Side-chain replacements in a minibinder against Aliarcobacter lysozyme

Target, Aliarcobacter lysozyme (possibly a single domain): MSAIEIVLPFTAQSEGFSKTVYKCPAGFDTIGYGRNIQANPLNQDELKSIGATTSTSKTSYQVSEEIAKTWLKKELERVKNALSKELSFFDKLDDVRQAILIDMAYNMGIKGLLSFKNTLKLISDGKYVEASINMEQSNWYKQVKTRAKKLCEAMKTGILK

Starting binder, 63 residues: MSSDHAFSLPRIAEALLDRGHPEEARRAAEAFKEIMAELGGDGRSEFDEFLDELAAEIDEALA

Modelled complex:
């Protein structure tokens, strides 16, 4: 399976789905699979896909799970392409290790992931057990709990469940 | 409340800043700092250096 085929169901499950707009804990409008619509507003094609226009109130948006997964897949592809450009070793990684980095960057942002320089160096050297241990020492691991535990296990084993 | 969403706040802050919404960016960045303070983190990391740079960019946009 490709990295996108591996990561899409994992990120979707980790984010959870909402058909309607809700407030995230920090008070931002969120819909679908964790899409913050202030930070990542819908473009015209996306508005059309949910039967909305630029005059439609953001709080009244509704999205099907099928369409929300389409949005998520495109964003994960964008993240993958950015990581390929930013990390010289990225394209040489197996699909599972690519998927791990894609999910982390979707969660914390590309620049946020790039700040994990020690972990990324270990990954580039093929030291996946050491990389997993390094990831477990981060505040990200403590904060993100179950999602981070699964990613750290997959870093060691090469299998993302 | 899941704590998974907290680590998205610096990403959200950066995106809001890039779109010209520095007040909202500040709110997201400050919310993250409050959550991390409650975790009782010890010492600075490379991620903290990234956060400092982001905060400086937000402050400049608000000046």
């Amino acid at each position: 399976m490709s990295a996108i085929e591996i990561v899409l169901p994992f990120t979707a499950q980790s984010e959870g789905f909402s058909k309607t707009v809700y407030k995230c804990p920090a008070g931002f409008d969120t819909i679908g699979y964790g899409r913050n619509i202030q930070a990542n507003p819908l473009n015209q094609d996306e508005l059309k896909s949910i039967g909305a226009t630029t005059s439609t109130s953001k709080t009244s948006y509704q999205v099907s799970e099928e369409i929300a997964k389409t949005w998520l897949k495109k964003e994960l592809e964008r993240v993958k392409n950015a990581l390929s450009k930013e990390l010289s070793f990225f394209d040489k990684l197996d699909d599972v290790r690519q998927a791990i980095l894609i999910d982390m960057a979707y969660n914390m942002g590309i620049k946020g992931l790039l700040s994990f320089k020690n972990t990324l160096k270990l990954i580039s050297d093929g030291k996946y057990v050491e990389a997993s241990i390094n990831m477990e020492q981060s505040n990200w691991y403590k904060q993100v709990k179950t999602r981070a535990k699964k990613l750290c296990e997959a870093m060691k084993t090469g299998i993302l469940k | 409340m899941s704590s998974d969403h907290a680590f998205s706040l610096p990403r959200i802050a950066e995106a809001l800043l890039d779109r010209g919404h520095p007040e909202e960016a500040r709110r997201a960045a400050e919310a993250f700092k409050e959550i991390m303070a409650e975790l009782g983190g010890d010492g600075r990391s490379e991620f903290d250096e990234f956060l400092d740079e982001l905060a400086a960019e937000i402050d400049e946009a608000l000046a």

The site runs from target Phe28, Asn36 and Ala39, past Tyr106 to Gly112, to the helical stretch carrying Asn139, Trp140 and Gln143. The binder's first helix spans it, flanked by the second and third. All structures are modelled, and every effect on binding is a computational judgement of the predicted interface rather than a measurement.

In trial 1, with Arg11Gln/Leu16Ser in place, the binder is predicted to underperform the current lead, the starting design. Both positions lie in helix 1. Arg11 hydrogen-bonds to the backbone of target Tyr106 and Asn107, whereas glutamine only rests against target Gly109. Serine gives up the packing of Leu16 on target Phe28, Gln38 and Ala39. Either loss could be responsible.

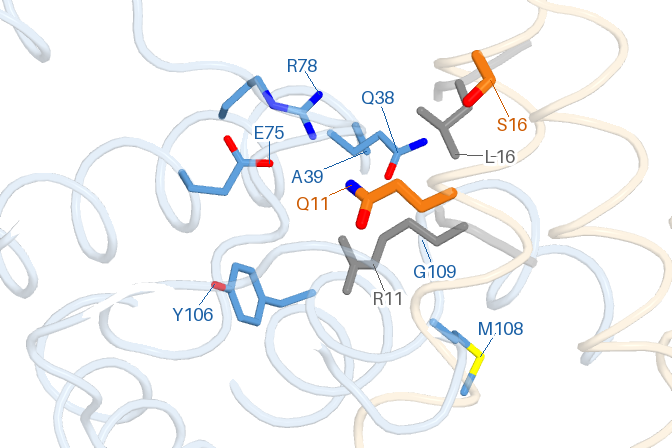
Arg11Gln/Leu16Ser near target Gln38, Ala39, Tyr106 and Gly109, with old side chains gray, new ones orange and target residues blue. In every panel, a dashed line is a polar contact in that particular model; some don't hold up in repeat predictions, and the text doesn't count them.

In trial 2, Phe7Arg/Arg19Asn is predicted to reduce affinity sharply. In helix 1, Phe7 nestles against target Asn139, Trp140, Gln143 and Val144, and Arg19 lies on target Ala39 and Pro41. The variant cannot be placed reliably on the target. A charge in the aromatic ring's partly nonpolar berth is a plausible cause, although the replacements are not separated.

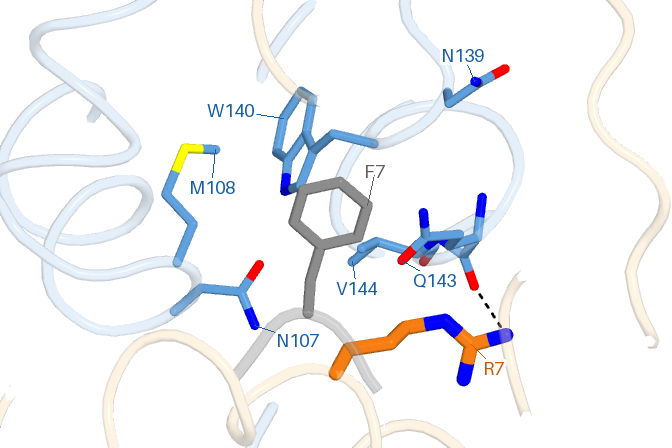
Phe7Arg beside target Asn139, Trp140, Gln143 and Val144.

In trial 3, with Arg11Asp/Arg19Met/Glu24Ile applied, modelled binding is about maintained. Asp11 loses the arginine's hydrogen bonds, Met19 keeps target Pro41, and Ile24 in helix 2 still meets target Phe28. New bonds from binder Asp4 and Ser8 to target Asn107, and binder His5 to target Glu15, may compensate. The lead is unchanged.

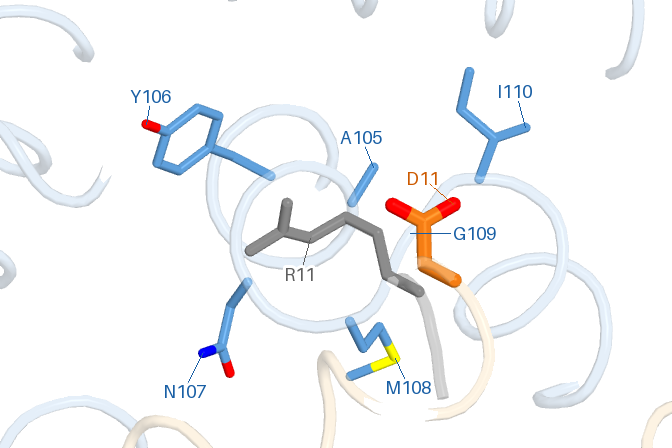
Arg11Asp beside target Tyr106, Asn107, Met108 and Gly109.

In trial 4, with Ser45Asp in place, the binder is predicted to outbind the current lead. Ser45, in the loop before helix 3, has no lasting target contact. Aspartate packs against target Asn139 and hydrogen-bonds to its backbone, as suits a carboxylate, a good acceptor. Binder Gly43 and Glu46 gain bonds to target Asn139 and Asn118, respectively, suggesting a better-seated loop, and binder Asp4 pairs with target Arg147. This becomes the lead.

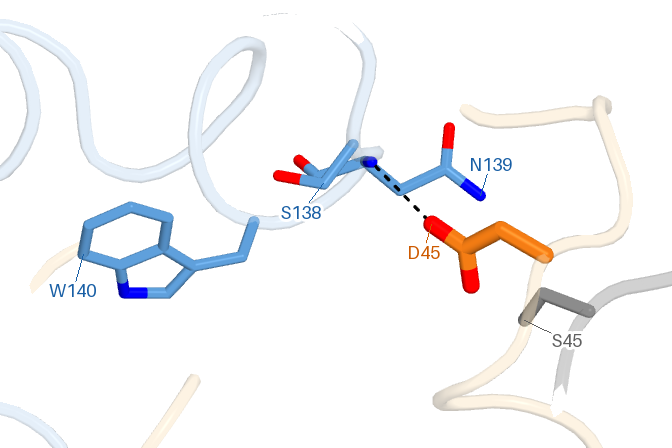
Ser45Asp beside target Ser138, Asn139 and Trp140.

In trial 5, Met1Gln is predicted to preserve affinity. The terminal methionine leans on target Pro25, while glutamine finds no regular partner. That contact probably contributes little, and the replacement is not kept.

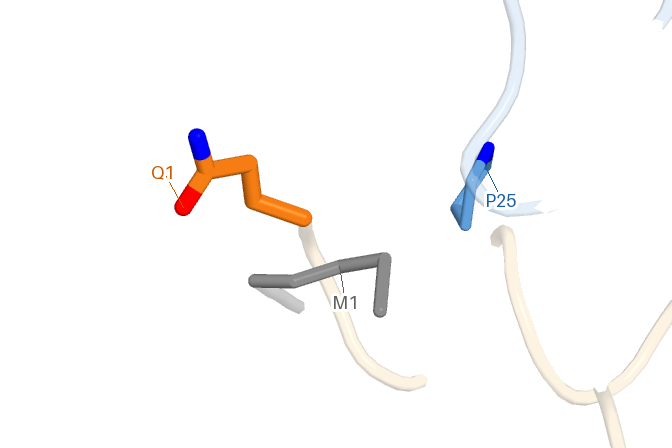
Met1Gln near target Pro25.

In trial 6, with Met36Leu/Glu46Asp applied, computed binding is reduced. Leu36 in helix 2 meets target Gln143 as methionine does. In helix 3, the shorter Asp46 drops the glutamate's hydrogen bonds to target Asn118 and only grazes that stretch. Binder Arg11 also loses its hold on target Asn107 and Met108, so the cost may extend beyond the replaced positions.

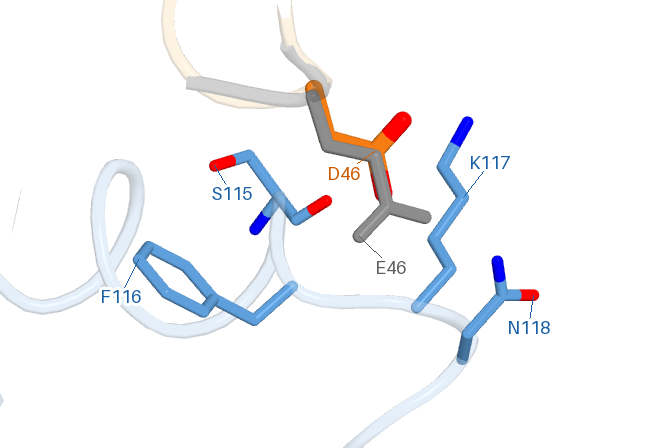
Glu46Asp beside target Ser115, Phe116, Lys117 and Asn118.

In trial 7, with Leu16Ile/Glu46Pro in place, the binder is expected to match the current lead. Isoleucine, equally nonpolar and similar in size, retains the leucine's partners. Proline, often tolerated at the start of a helix, trades the bonds to target Asn118 for a backbone bond to target Ser115 and packs on target Phe116 and Ser138. Neither is carried forward.

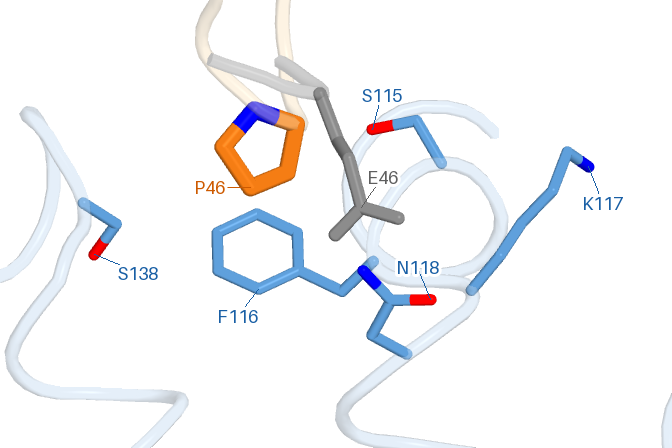
Glu46Pro beside target Ser115, Phe116, Asn118 and Ser138.

In trial 8, Glu46Asp alone is predicted to preserve affinity, and the lead stands. The bonds to target Asn118 again disappear, so they seem dispensable. The decline in trial 6 therefore points to Met36Leu or to the combination, although leucine's retained contact does not reveal why.

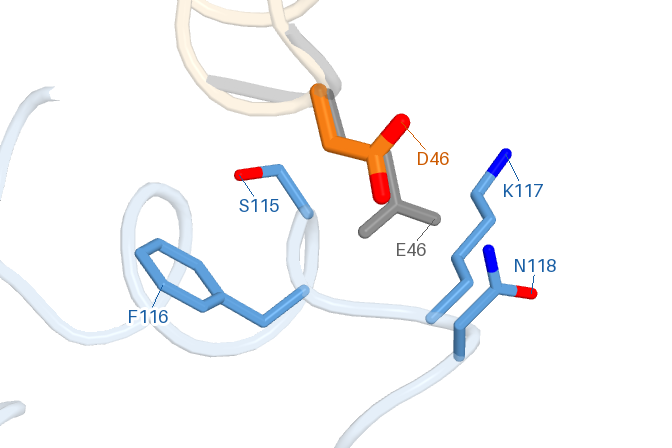
Glu46Asp beside target Ser115 through Asn118.

In trial 9, with Ala15Glu applied, predicted binding is reduced. Ala15 in helix 1 fits against target Ala39, whereas glutamate brings a negative charge close to target Glu75. Repulsion and added bulk may unsettle the helix: the salt bridges from binder Asp4 to target Arg147 and binder Glu14 to target Lys111 both vanish.

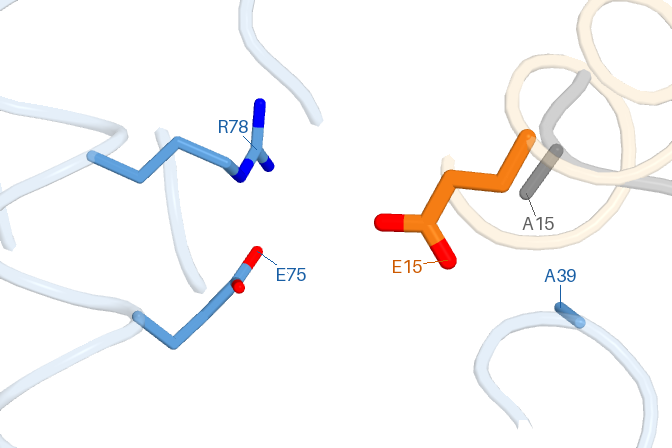
Ala15Glu near target Ala39, Glu75 and Arg78.

In trial 10, with Glu14Gln/Phe50Tyr in place, the binder is predicted to outbind the current lead. Gln14 in helix 1 still lies against target Lys111 but forgoes the salt bridge. Tyr50 in helix 3 keeps the ring on target Lys111 and Gly112 and extends to target Ser115, a polar neighbour that may suit its hydroxyl. Credit cannot be divided, and both are carried forward.

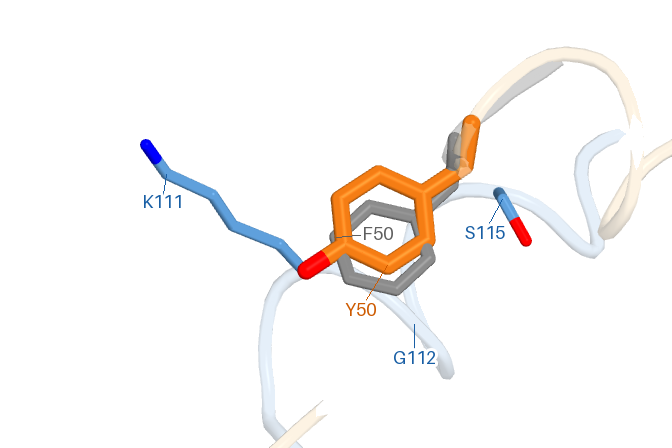
Phe50Tyr beside target Lys111, Gly112 and Ser115.

In trial 11, Glu24Arg/Tyr50Phe is predicted to preserve affinity. Position 24 stays against target Phe28 despite the charge reversal, while Phe50 loses target Ser115. Unless Arg24 offsets that loss, the hydroxyl alone is unlikely to explain the preceding gain. The lead keeps Glu24 and Tyr50.

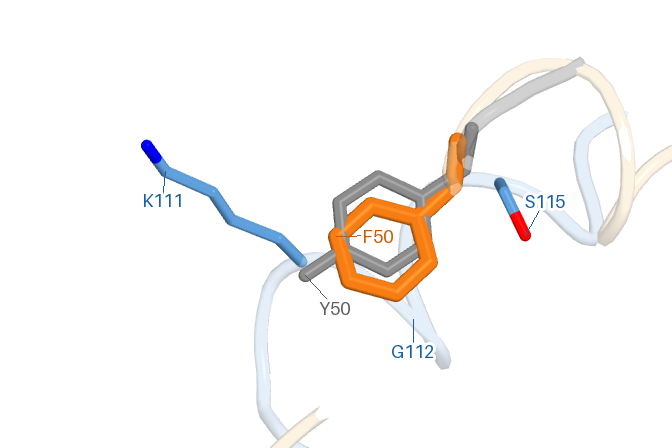
Tyr50Phe beside target Lys111, Gly112 and Ser115.

In trial 12, with Ser3Ile/Ala28Tyr/Glu46Leu applied, computed binding is greatly reduced, and no dependable binding mode emerges. In the lead, Ser3 of the N-terminal tail bonds to the backbone of target Gln143, Ala28 in helix 2 abuts target Phe28, and Glu46 bonds to target Lys117 and Asn118. Since position 46 tolerates other residues, crowding by Tyr28 is a reasonable suspect, but it is not tested alone.

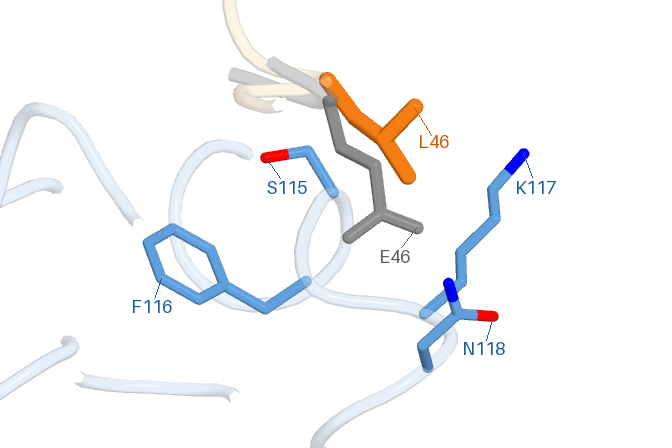
Glu46Leu with target Ser115, Phe116, Lys117 and Asn118.

In trial 13, with Asp4Gln in place, the binder is expected to match the current lead. Asp4 by now only brushes the target, and glutamine makes no persistent contact. The charge at this tail position seems to matter little, and the lead is unchanged.

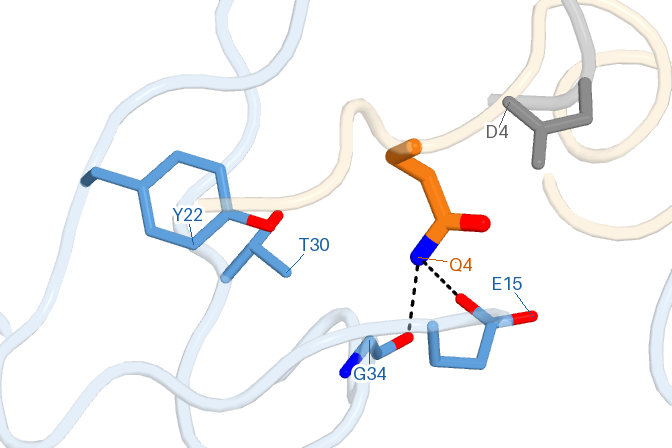
Asp4Gln, with the old binder overlaid on the new pose, and target Glu15, Tyr22, Thr30 and Gly34.

In trial 14, Met1Gln/His5Asn/Gly41Ile is predicted to enhance affinity. Position 1 moves from target Pro25 to Tyr22, and Asn5, like the histidine, only skims the surface. In the loop after helix 2, Ile41 packs against target Asn139, Lys142 and Gln143, where glycine offers no side chain. Binder Ala6 takes over from Ser3 in bonding to target Gln143, and binder Phe7 gains target Met108. The added nonpolar surface of Ile41 is an attractive explanation, though it is not isolated. All three enter the lead.

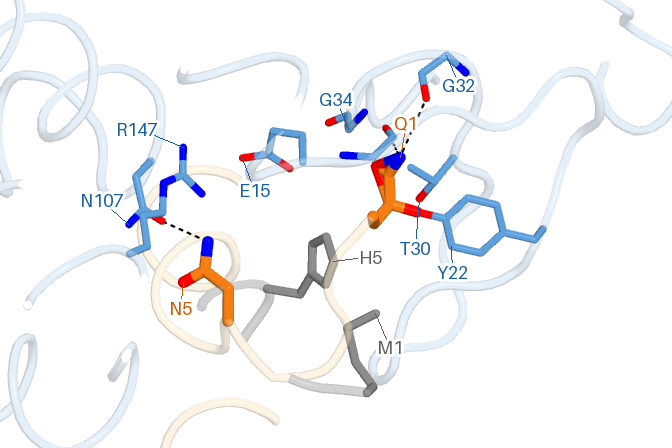
Met1Gln/His5Asn, with the old binder overlaid on the new pose, and target Glu15, Tyr22, Asn107 and Arg147.

In trial 15, with Ser3Asn/Asp4Leu/Leu39Asp applied, modelled binding is about maintained. Tail positions 3 and 4 engage the target little or not at all, before and after. In helix 2, Asp39 exchanges the leucine's packing on target Gln143 for a hydrogen bond to it, apparently an even trade. None is kept.

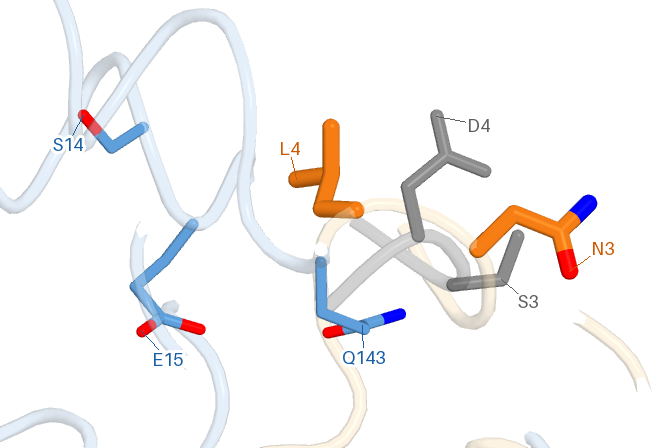
Ser3Asn/Asp4Leu with target Ser14, Glu15 and Gln143.

In trial 16, with Asp4Leu/Leu39Asp in place, the binder is again predicted to match the current lead. Leu4 stays marginal and Asp39 again bonds to target Gln143, whose amide can serve either packing or hydrogen bonding. Keeping Ser3 makes no evident difference, and the lead stands.

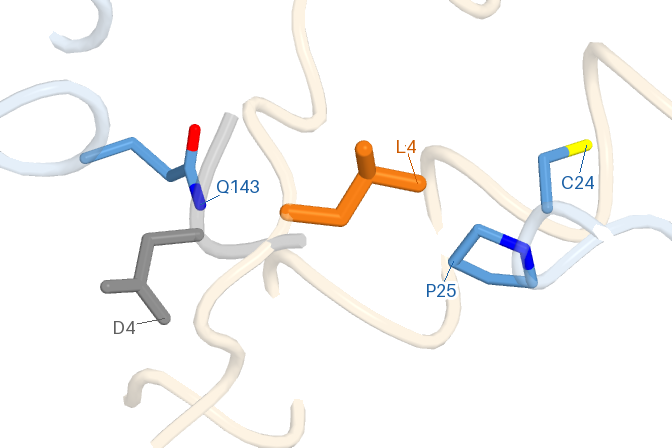
Asp4Leu with target Cys24, Pro25 and Gln143.

The best design is that of trial 14, carrying Met1Gln/His5Asn/Glu14Gln/Gly41Ile/Ser45Asp/Phe50Tyr. Its interface is modelled with confidence, and its predicted binding is far better than that of the start.

Final binder: QSSDNAFSLPRIAQALLDRGHPEEARRAAEAFKEIMAELGIDGRDEFDEYLDELAAEIDEALA

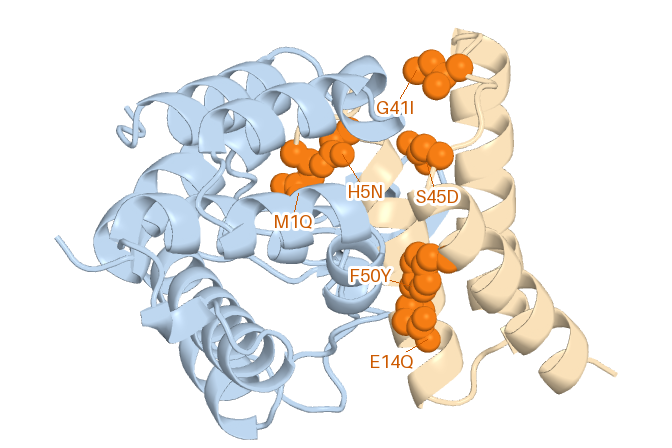
The final complex, with the target pale blue, the binder pale orange and side chains that differ from the start as orange spheres.

For this target, the predictions favor close coverage of its Asn139 to Gln143 stretch, with an aromatic ring at binder position 7, an acceptor such as aspartate at 45 and, less certainly, isoleucine at 41 and methionine at 36. Around target Phe28 and Ala39, they favor a branched nonpolar residue at binder position 16 and small residues at 15 and probably 28. An aromatic ring at binder position 50 and glutamine at 14 suit target Lys111, with no salt bridge required. Binder Arg11 reaches the target backbone but appears replaceable, and binder positions 4, 24, 39 and 46 accept varied chemistry. Glutamate at 15, near target Glu75, is best avoided, as are, on the evidence of combined replacements only, a charge at 7, serine at 16 and bulk at 28.